# Redesigning a minibinder against a Fibrobacter putative endonuclease

The starting design is a helical minibinder of 82 residues, and its target is a putative endonuclease from Fibrobacter. Every structure and binding outcome here is a computer prediction, with nothing measured at the bench.

Target sequence: MRFHNYYVYLLTTSDNSVFYTGVTNDLVRRIVEHKVHLNKGFTDKYNITKLVYYELFHNVDEAIKREKQLKRYPRTWKAHLIASMNAEWNDLSESIGVTKKIIESARNGIGVPGTSPGRQC

Starting design: MSEIDRVVNNVPNISIEDIFALFFRYLRQKRYEEAVEVVIRAAEKTEDPARRREMLEYLREGLKTDEGPEILRAIEAVVRRQ

The predicted pose of the binder on its target:
């Protein structure tokens, strides 16, 4: 029997107005990456770093299927799904082990978040 | 008395968030009839017509999801029992 953990998760903004759905095999690392803005893109642009919901799977195909399903939920459904397990809309990051110390260490190891590569025209 | 009966009957000002907390708990367990029942019965006890419409439109939005066929069958079953 192999132990593999896959997480489907929802991030939101501090005012709970914008949602992001993702899947990962390492939730702690992925949330740290979001919080230090390591990955340029949608979540970095809109500061979507608050972890409000996650589900654990032991099968990657089930996790991917669930992630696609959640991405297609209307915004109202995402909000109520979150509230069903996290009524206070707390940032769950600390409860999974993403501490301020870990975030600070990741920020110091990166230096300046992201790089601005020269665009060639 | 079922869990749904207790929630619907014992909370004169049941919040929409509490209703949908139960809805999604049942939905994750694939208990589609119970998920739909809690919403329909709570809507029936809601006096404000705009709020009642909002709750029922929420179920209608579910028909467009991947779970839509199961939700539709559940609505039909719950309505027939009412």

The binder sits against a mostly helical patch. Its Phe23, Phe24 and Leu27 (helix 2), Tyr58 (helix 4), Thr65 (the following loop) and Ile71 (helix 5) gather around target Trp77. Binder Phe20 rests on target His80, and binder Asp66 forms a salt bridge with target Arg72. Below, residues belong to the binder unless marked as the target's.

Round 1. p.Glu17Ser and p.Tyr58Glu: predicted binding improves over the starting design. Like the tyrosine, Glu58 meets target His80 and makes a backbone hydrogen bond with target Trp77, but it also takes over Glu61's hydrogen bond to target Thr76. Ser17, in helix 2, grazes target His80 and Ala83, where the glutamate had no lasting contact. Either replacement could be responsible, and both are carried forward.

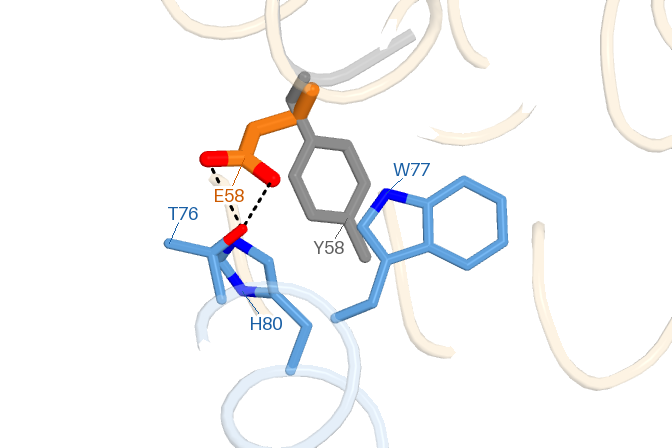
p.Tyr58Glu beside target Thr76, Trp77 and His80, with the old side chain gray, the new one orange and target residues blue. Throughout, dashed lines are the polar contacts of just the one model drawn; the description keeps to bonds found in a majority of the models.

Round 2. With p.Ile16Met and p.Phe24Ile, the binder is predicted to perform like the best design so far. Met16, in helix 2, leans more fully on target His80, while Ile24 loses that residue but retains target Tyr73, Trp77 and Leu81. The ring at position 24 seems dispensable, although methionine may be compensating. Neither replacement is kept.

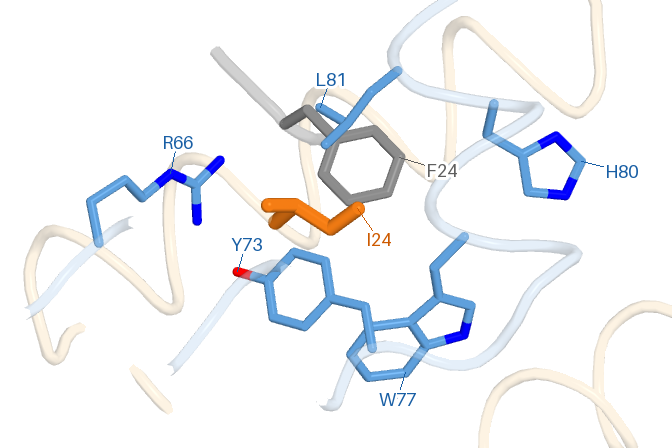
p.Phe24Ile with target Tyr73, Trp77, His80 and Leu81.

Round 3. Introduce p.Phe24Ile with p.Leu27Met and you get a large decline in predicted binding. Both original residues touch target Trp77, and the variant cannot be placed reliably. Since Ile24 is tolerated in round 2, suspicion falls on the longer, more flexible Met27, though it is not tested alone.

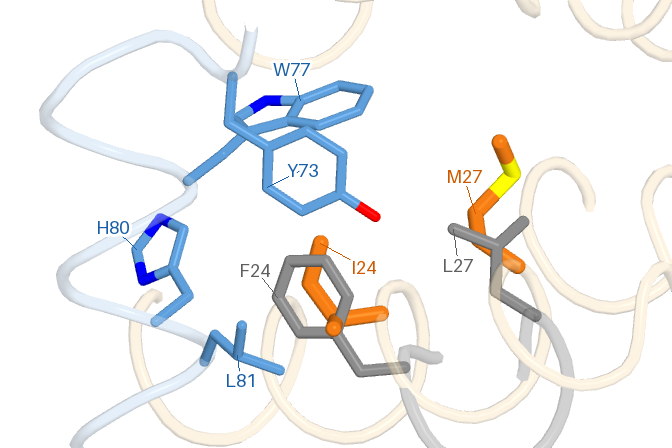
p.Phe24Ile and p.Leu27Met near target Tyr73, Trp77, His80 and Leu81.

Round 4. p.Leu27Ile: predicted binding deteriorates against the best design so far. Leucine lies against target Trp77, and isoleucine yields no dependable complex. The two are the same size and similarly hydrophobic, so shape probably matters here: isoleucine branches closer to the backbone, which also suits a helix less well.

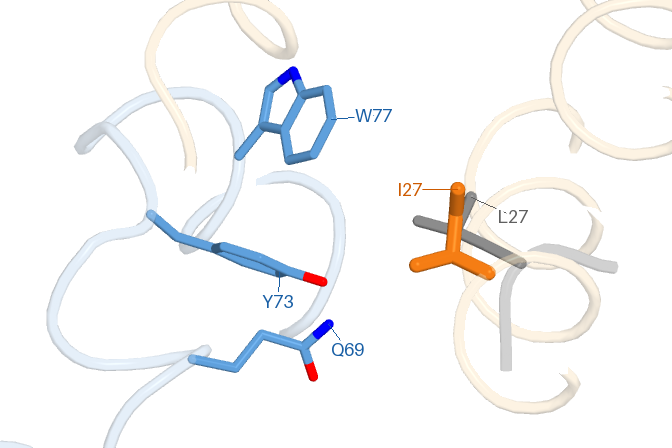
p.Leu27Ile beside target Gln69, Tyr73 and Trp77.

Round 5. Carrying p.Glu67Leu, the binder is predicted to underperform the best design so far. In that design, Glu67 of helix 5 hydrogen-bonds to target Gln69. A leucine side chain cannot do this, which may explain the decline, although the variant's own contacts are uncertain.

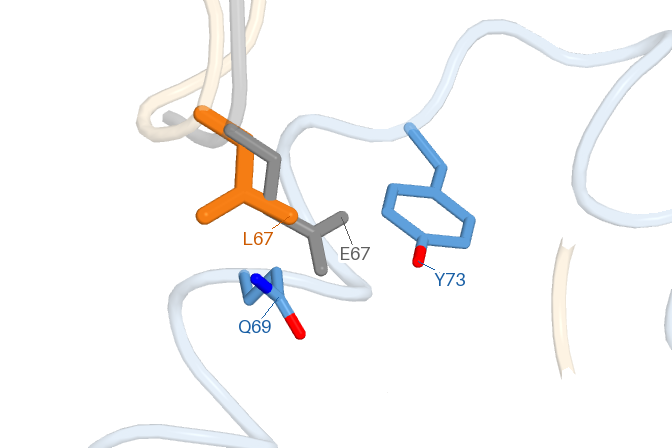
p.Glu67Leu with target Gln69 and Tyr73.

Round 6. Introduce p.Phe24Tyr and p.Lys64Asp, and expected binding falls steeply, leaving no trustworthy arrangement to inspect. Tyrosine may push a hydroxyl into the nonpolar contact with target Trp77 and Leu81. Lys64 has no regular target partner, but aspartate reverses its charge and could unsettle helix 4, so either replacement may contribute.

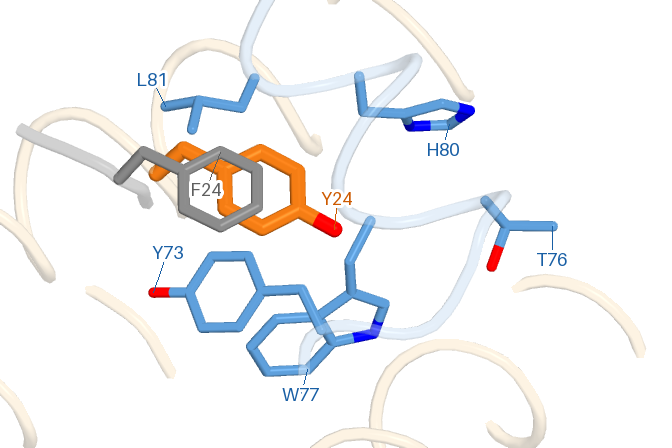
p.Phe24Tyr among target Tyr73, Thr76, Trp77, His80 and Leu81.

Round 7. p.Glu67Gln: predicted binding holds steady, and the replacement is not kept. The hydrogen bond from position 67 moves from target Gln69 to target Tyr73, while Asp66 trades its salt bridge with target Arg72 for a hydrogen bond to target Gln69. Read alongside round 5, this suggests that position 67 needs polarity more than charge.

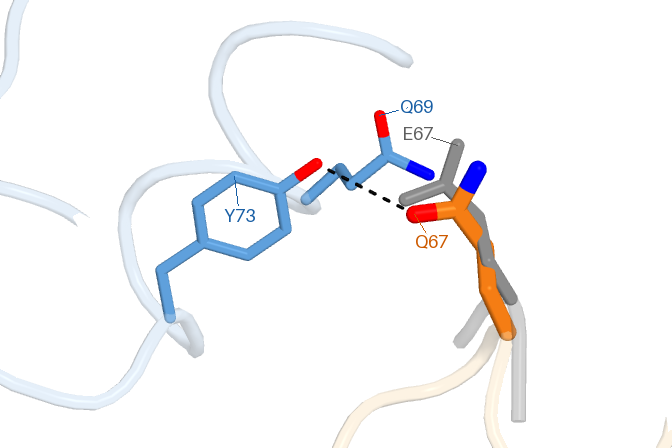
p.Glu67Gln beside target Gln69 and Tyr73.

Round 8. With p.Glu61Asp in helix 4, the modelled binder performs like the best design so far. The shorter acid touches target Pro74 in place of target Trp77, and Glu58 switches a hydrogen bond from target Thr76 to target His80. These exchanges appear roughly even, and Glu61 stays.

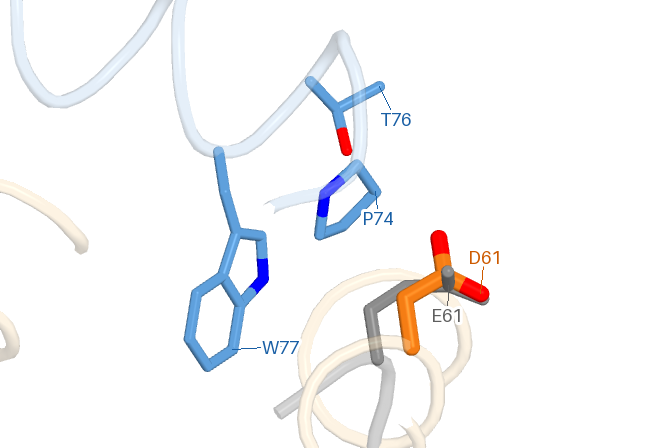
p.Glu61Asp near target Pro74, Thr76 and Trp77.

Round 9. Introduce p.Ala21Leu and the result is weaker predicted binding. Alanine's methyl group, on helix 2, sits against target Ser84. There may be too little room for leucine, but the variant's placement is too doubtful to confirm a clash.

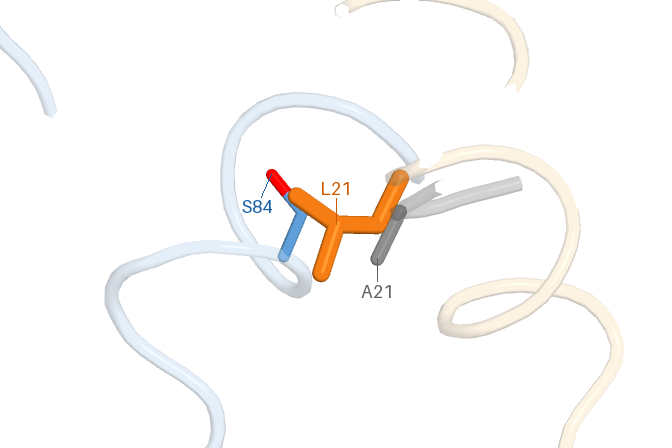
p.Ala21Leu opposite target Ser84.

Round 10. p.Arg28Trp and p.Glu58Gln: computed binding deteriorates, and the new contacts are unresolved. Arg28, in helix 2, hydrogen-bonds to target Tyr53 and pairs with target Glu55, despite the nearby positive charge of target Arg66. Tryptophan cannot supply that salt bridge, a plausible cost, though the simultaneous loss of charge at position 58 clouds the comparison.

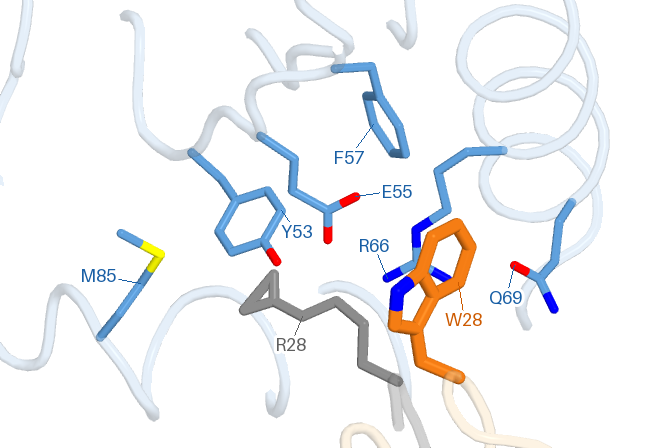
p.Arg28Trp with target Tyr53, Glu55, Phe57 and Arg66.

Round 11. With p.Phe24Leu and p.Thr65Ala, the binder is predicted to outperform the best design so far by a wide margin. Leu24 keeps target Tyr73, Trp77 and Leu81 while releasing target His80. Ala65 only brushes target Arg72 and Trp77, whereas threonine rested on the tryptophan, and Lys64 gains a backbone hydrogen bond with target Arg72. Smaller side chains may let the binder settle more comfortably, but their effects cannot be separated. Both are carried forward.

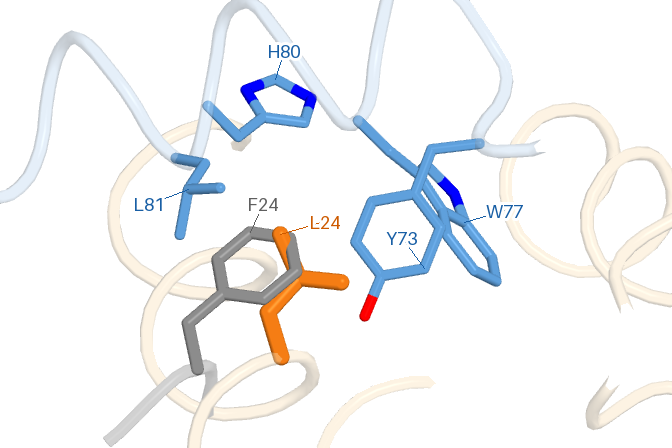
p.Phe24Leu among target Tyr73, Trp77, His80 and Leu81.

Round 12. Introduce p.Leu27Asn and p.Asp66Trp, and you get a severe drop in predicted binding, with no convincing bound arrangement. Asparagine puts a polar group where leucine covered target Trp77, and tryptophan removes the loop's charged partner for target Arg72. Either could be costly.

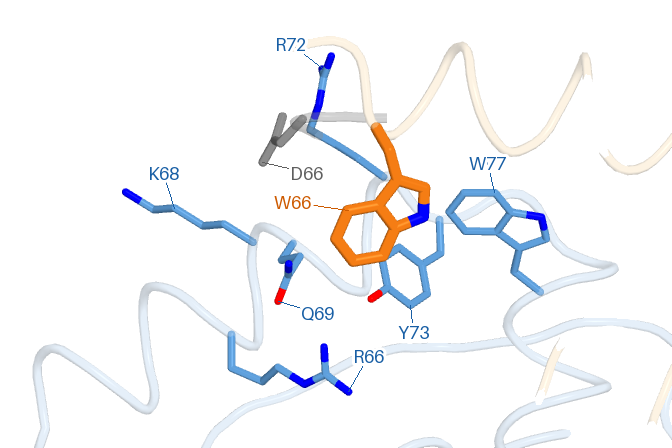
p.Asp66Trp, laid onto the earlier design's pose, near target Gln69, Arg72 and Tyr73.

Round 13. p.Asp66Pro: predicted binding improves over the best design so far. Proline gives up the salt bridge and instead nestles against target Gln69, Arg72 and Tyr73. Ala65 now rests on target Tyr73 and Trp77, and Glu67 hydrogen-bonds to that tyrosine, although Leu24 loses touch with it. Proline restricts the backbone, so it may hold the loop in a shape that fits this surface. The replacement is carried forward.

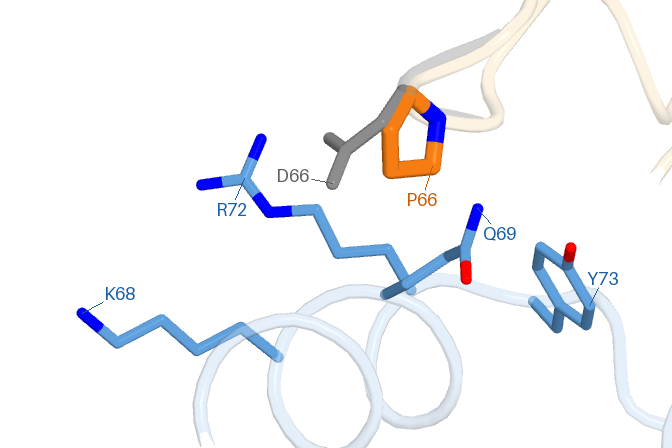
p.Asp66Pro beside target Lys68, Gln69, Arg72 and Tyr73.

Round 14. Given p.Ile16Leu and p.Ala65Tyr, the binder is predicted to fall far behind the best design so far. Leu16 makes fuller contact with target His80, and Tyr65 adds target Arg72 to alanine's partners. However, Pro66 loses target Gln69 and Tyr73, and Leu24 loses target Leu81. The bulky tyrosine may gain its contact by displacing its neighbors, though Leu16 cannot be excluded as a cause.

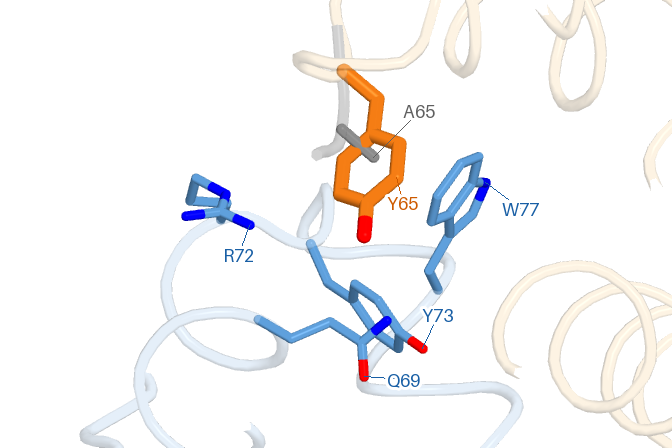
p.Ala65Tyr with target Gln69, Arg72, Tyr73 and Trp77.

Round 15. Introduce p.Ile40Leu and p.Glu61Ala, and there is no real shift in expected binding. Position 40, in helix 3, has no persistent target contact either way. Ala61 touches target Pro74 just as glutamate does, suggesting that the acid contributes little. Neither is retained.

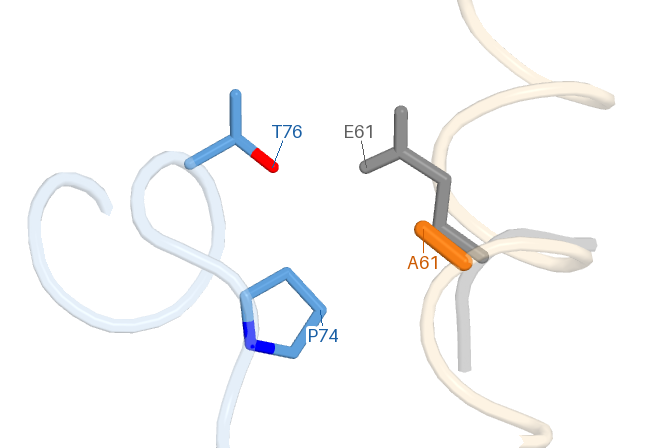
p.Glu61Ala near target Pro74 and Thr76.

Round 16. p.Glu58Trp: predicted binding deteriorates sharply. Tryptophan keeps the backbone hydrogen bond with target Trp77 and lies against target His80, but loses target Thr76. The hydrogen bonds from positions 58 and 17 to that histidine both disappear, so the large ring seems to disrupt a useful polar network.

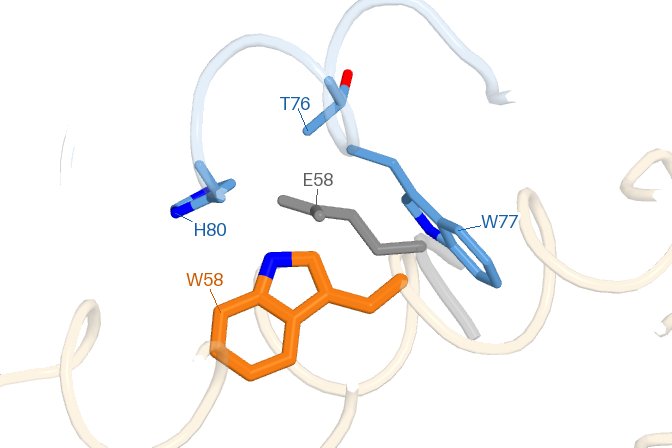
p.Glu58Trp beside target Thr76, Trp77 and His80.

Round 17. With p.Glu58Ser, the modelled binder underperforms the best design so far. Serine preserves the hydrogen bonds with target Trp77 and His80 but no longer lies against target Thr76. It is probably too short to do both jobs.

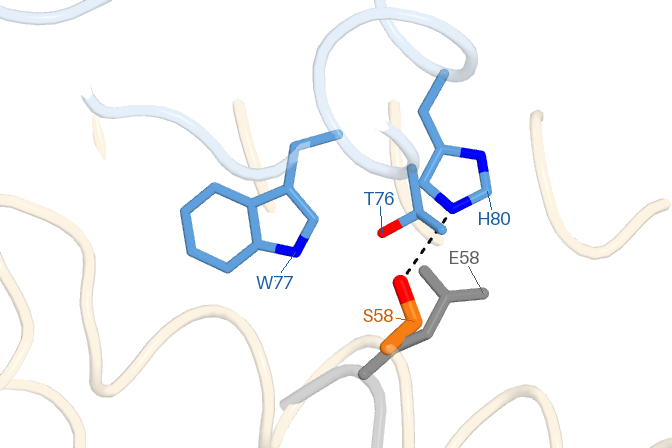
p.Glu58Ser with target Thr76, Trp77 and His80.

Round 18. Introduce p.Gly62Met and p.Pro66Arg, and what follows is a large loss of predicted binding, with the binder's position left unclear. Gly62, in helix 4, only skims target Trp77, and methionine may crowd it. Arginine removes proline's constraint on the loop and could repel target Arg72. The pairing leaves the cause open.

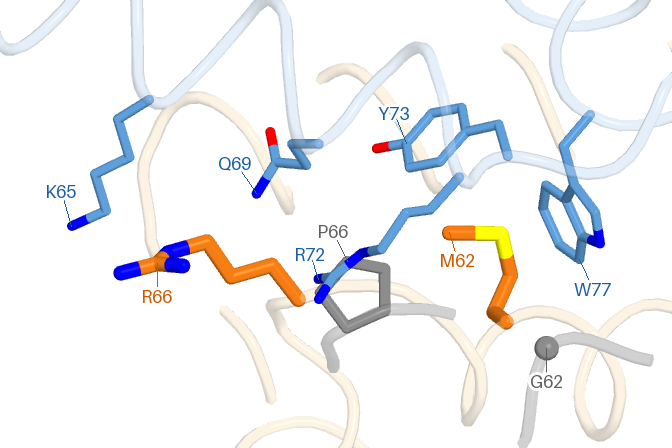
p.Pro66Arg and p.Gly62Met near target Gln69, Arg72, Tyr73 and Trp77.

Round 19. p.Ser17Asn and p.Glu58Gln: computed binding holds steady, and neither is kept. Asn17 maintains the hydrogen bond to target His80, and Gln58 reproduces glutamate's contacts with target Thr76, Trp77 and His80. Length and hydrogen bonding thus seem to matter more than charge at position 58, making Trp28 the likelier problem in round 10.

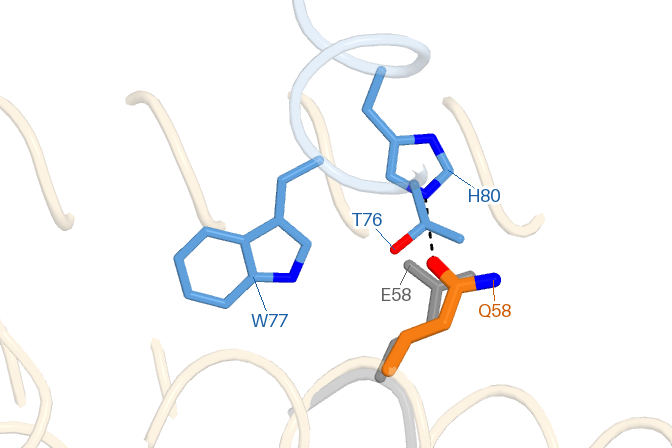
p.Glu58Gln beside target Thr76, Trp77 and His80.

The best design overall comes from round 13 and is predicted to bind far better than the start. It carries p.Glu17Ser, p.Phe24Leu, p.Tyr58Glu, p.Thr65Ala and p.Asp66Pro.

Final design: MSEIDRVVNNVPNISISDIFALFLRYLRQKRYEEAVEVVIRAAEKTEDPARRREMLEELREGLKAPEGPEILRAIEAVVRRQ

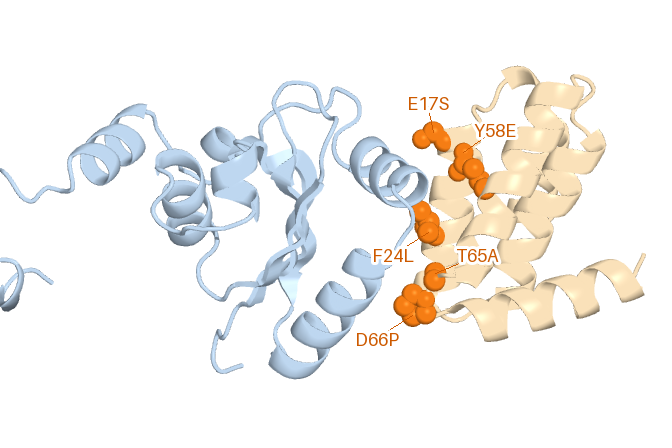
The whole final complex, with the target pale blue, the binder pale orange and side chains that differ from the start as orange spheres.

The predictions favor a close-fitting nonpolar surface around target Trp77, built from Phe23, Leu24, Leu27 and a small Ala65, with Pro66 against target Gln69, Arg72 and Tyr73. Around it, they favor polar side chains of suitable reach: glutamate or glutamine at 58 for target Thr76 and His80, and the same at 67 for target Gln69 or Tyr73. Serine or asparagine at 17 joins Phe20 at target His80, and Arg28 pairs with target Glu55. Position 61 is permissive.

They disfavor isoleucine at 27, leucine at 21 or 67, and tryptophan or serine at 58. Less certainly, because the evidence comes from paired replacements, they also argue against other departures from Leu27, tyrosine at 24, tryptophan at 28, bulk at 62 or 65, and tryptophan or arginine at 66.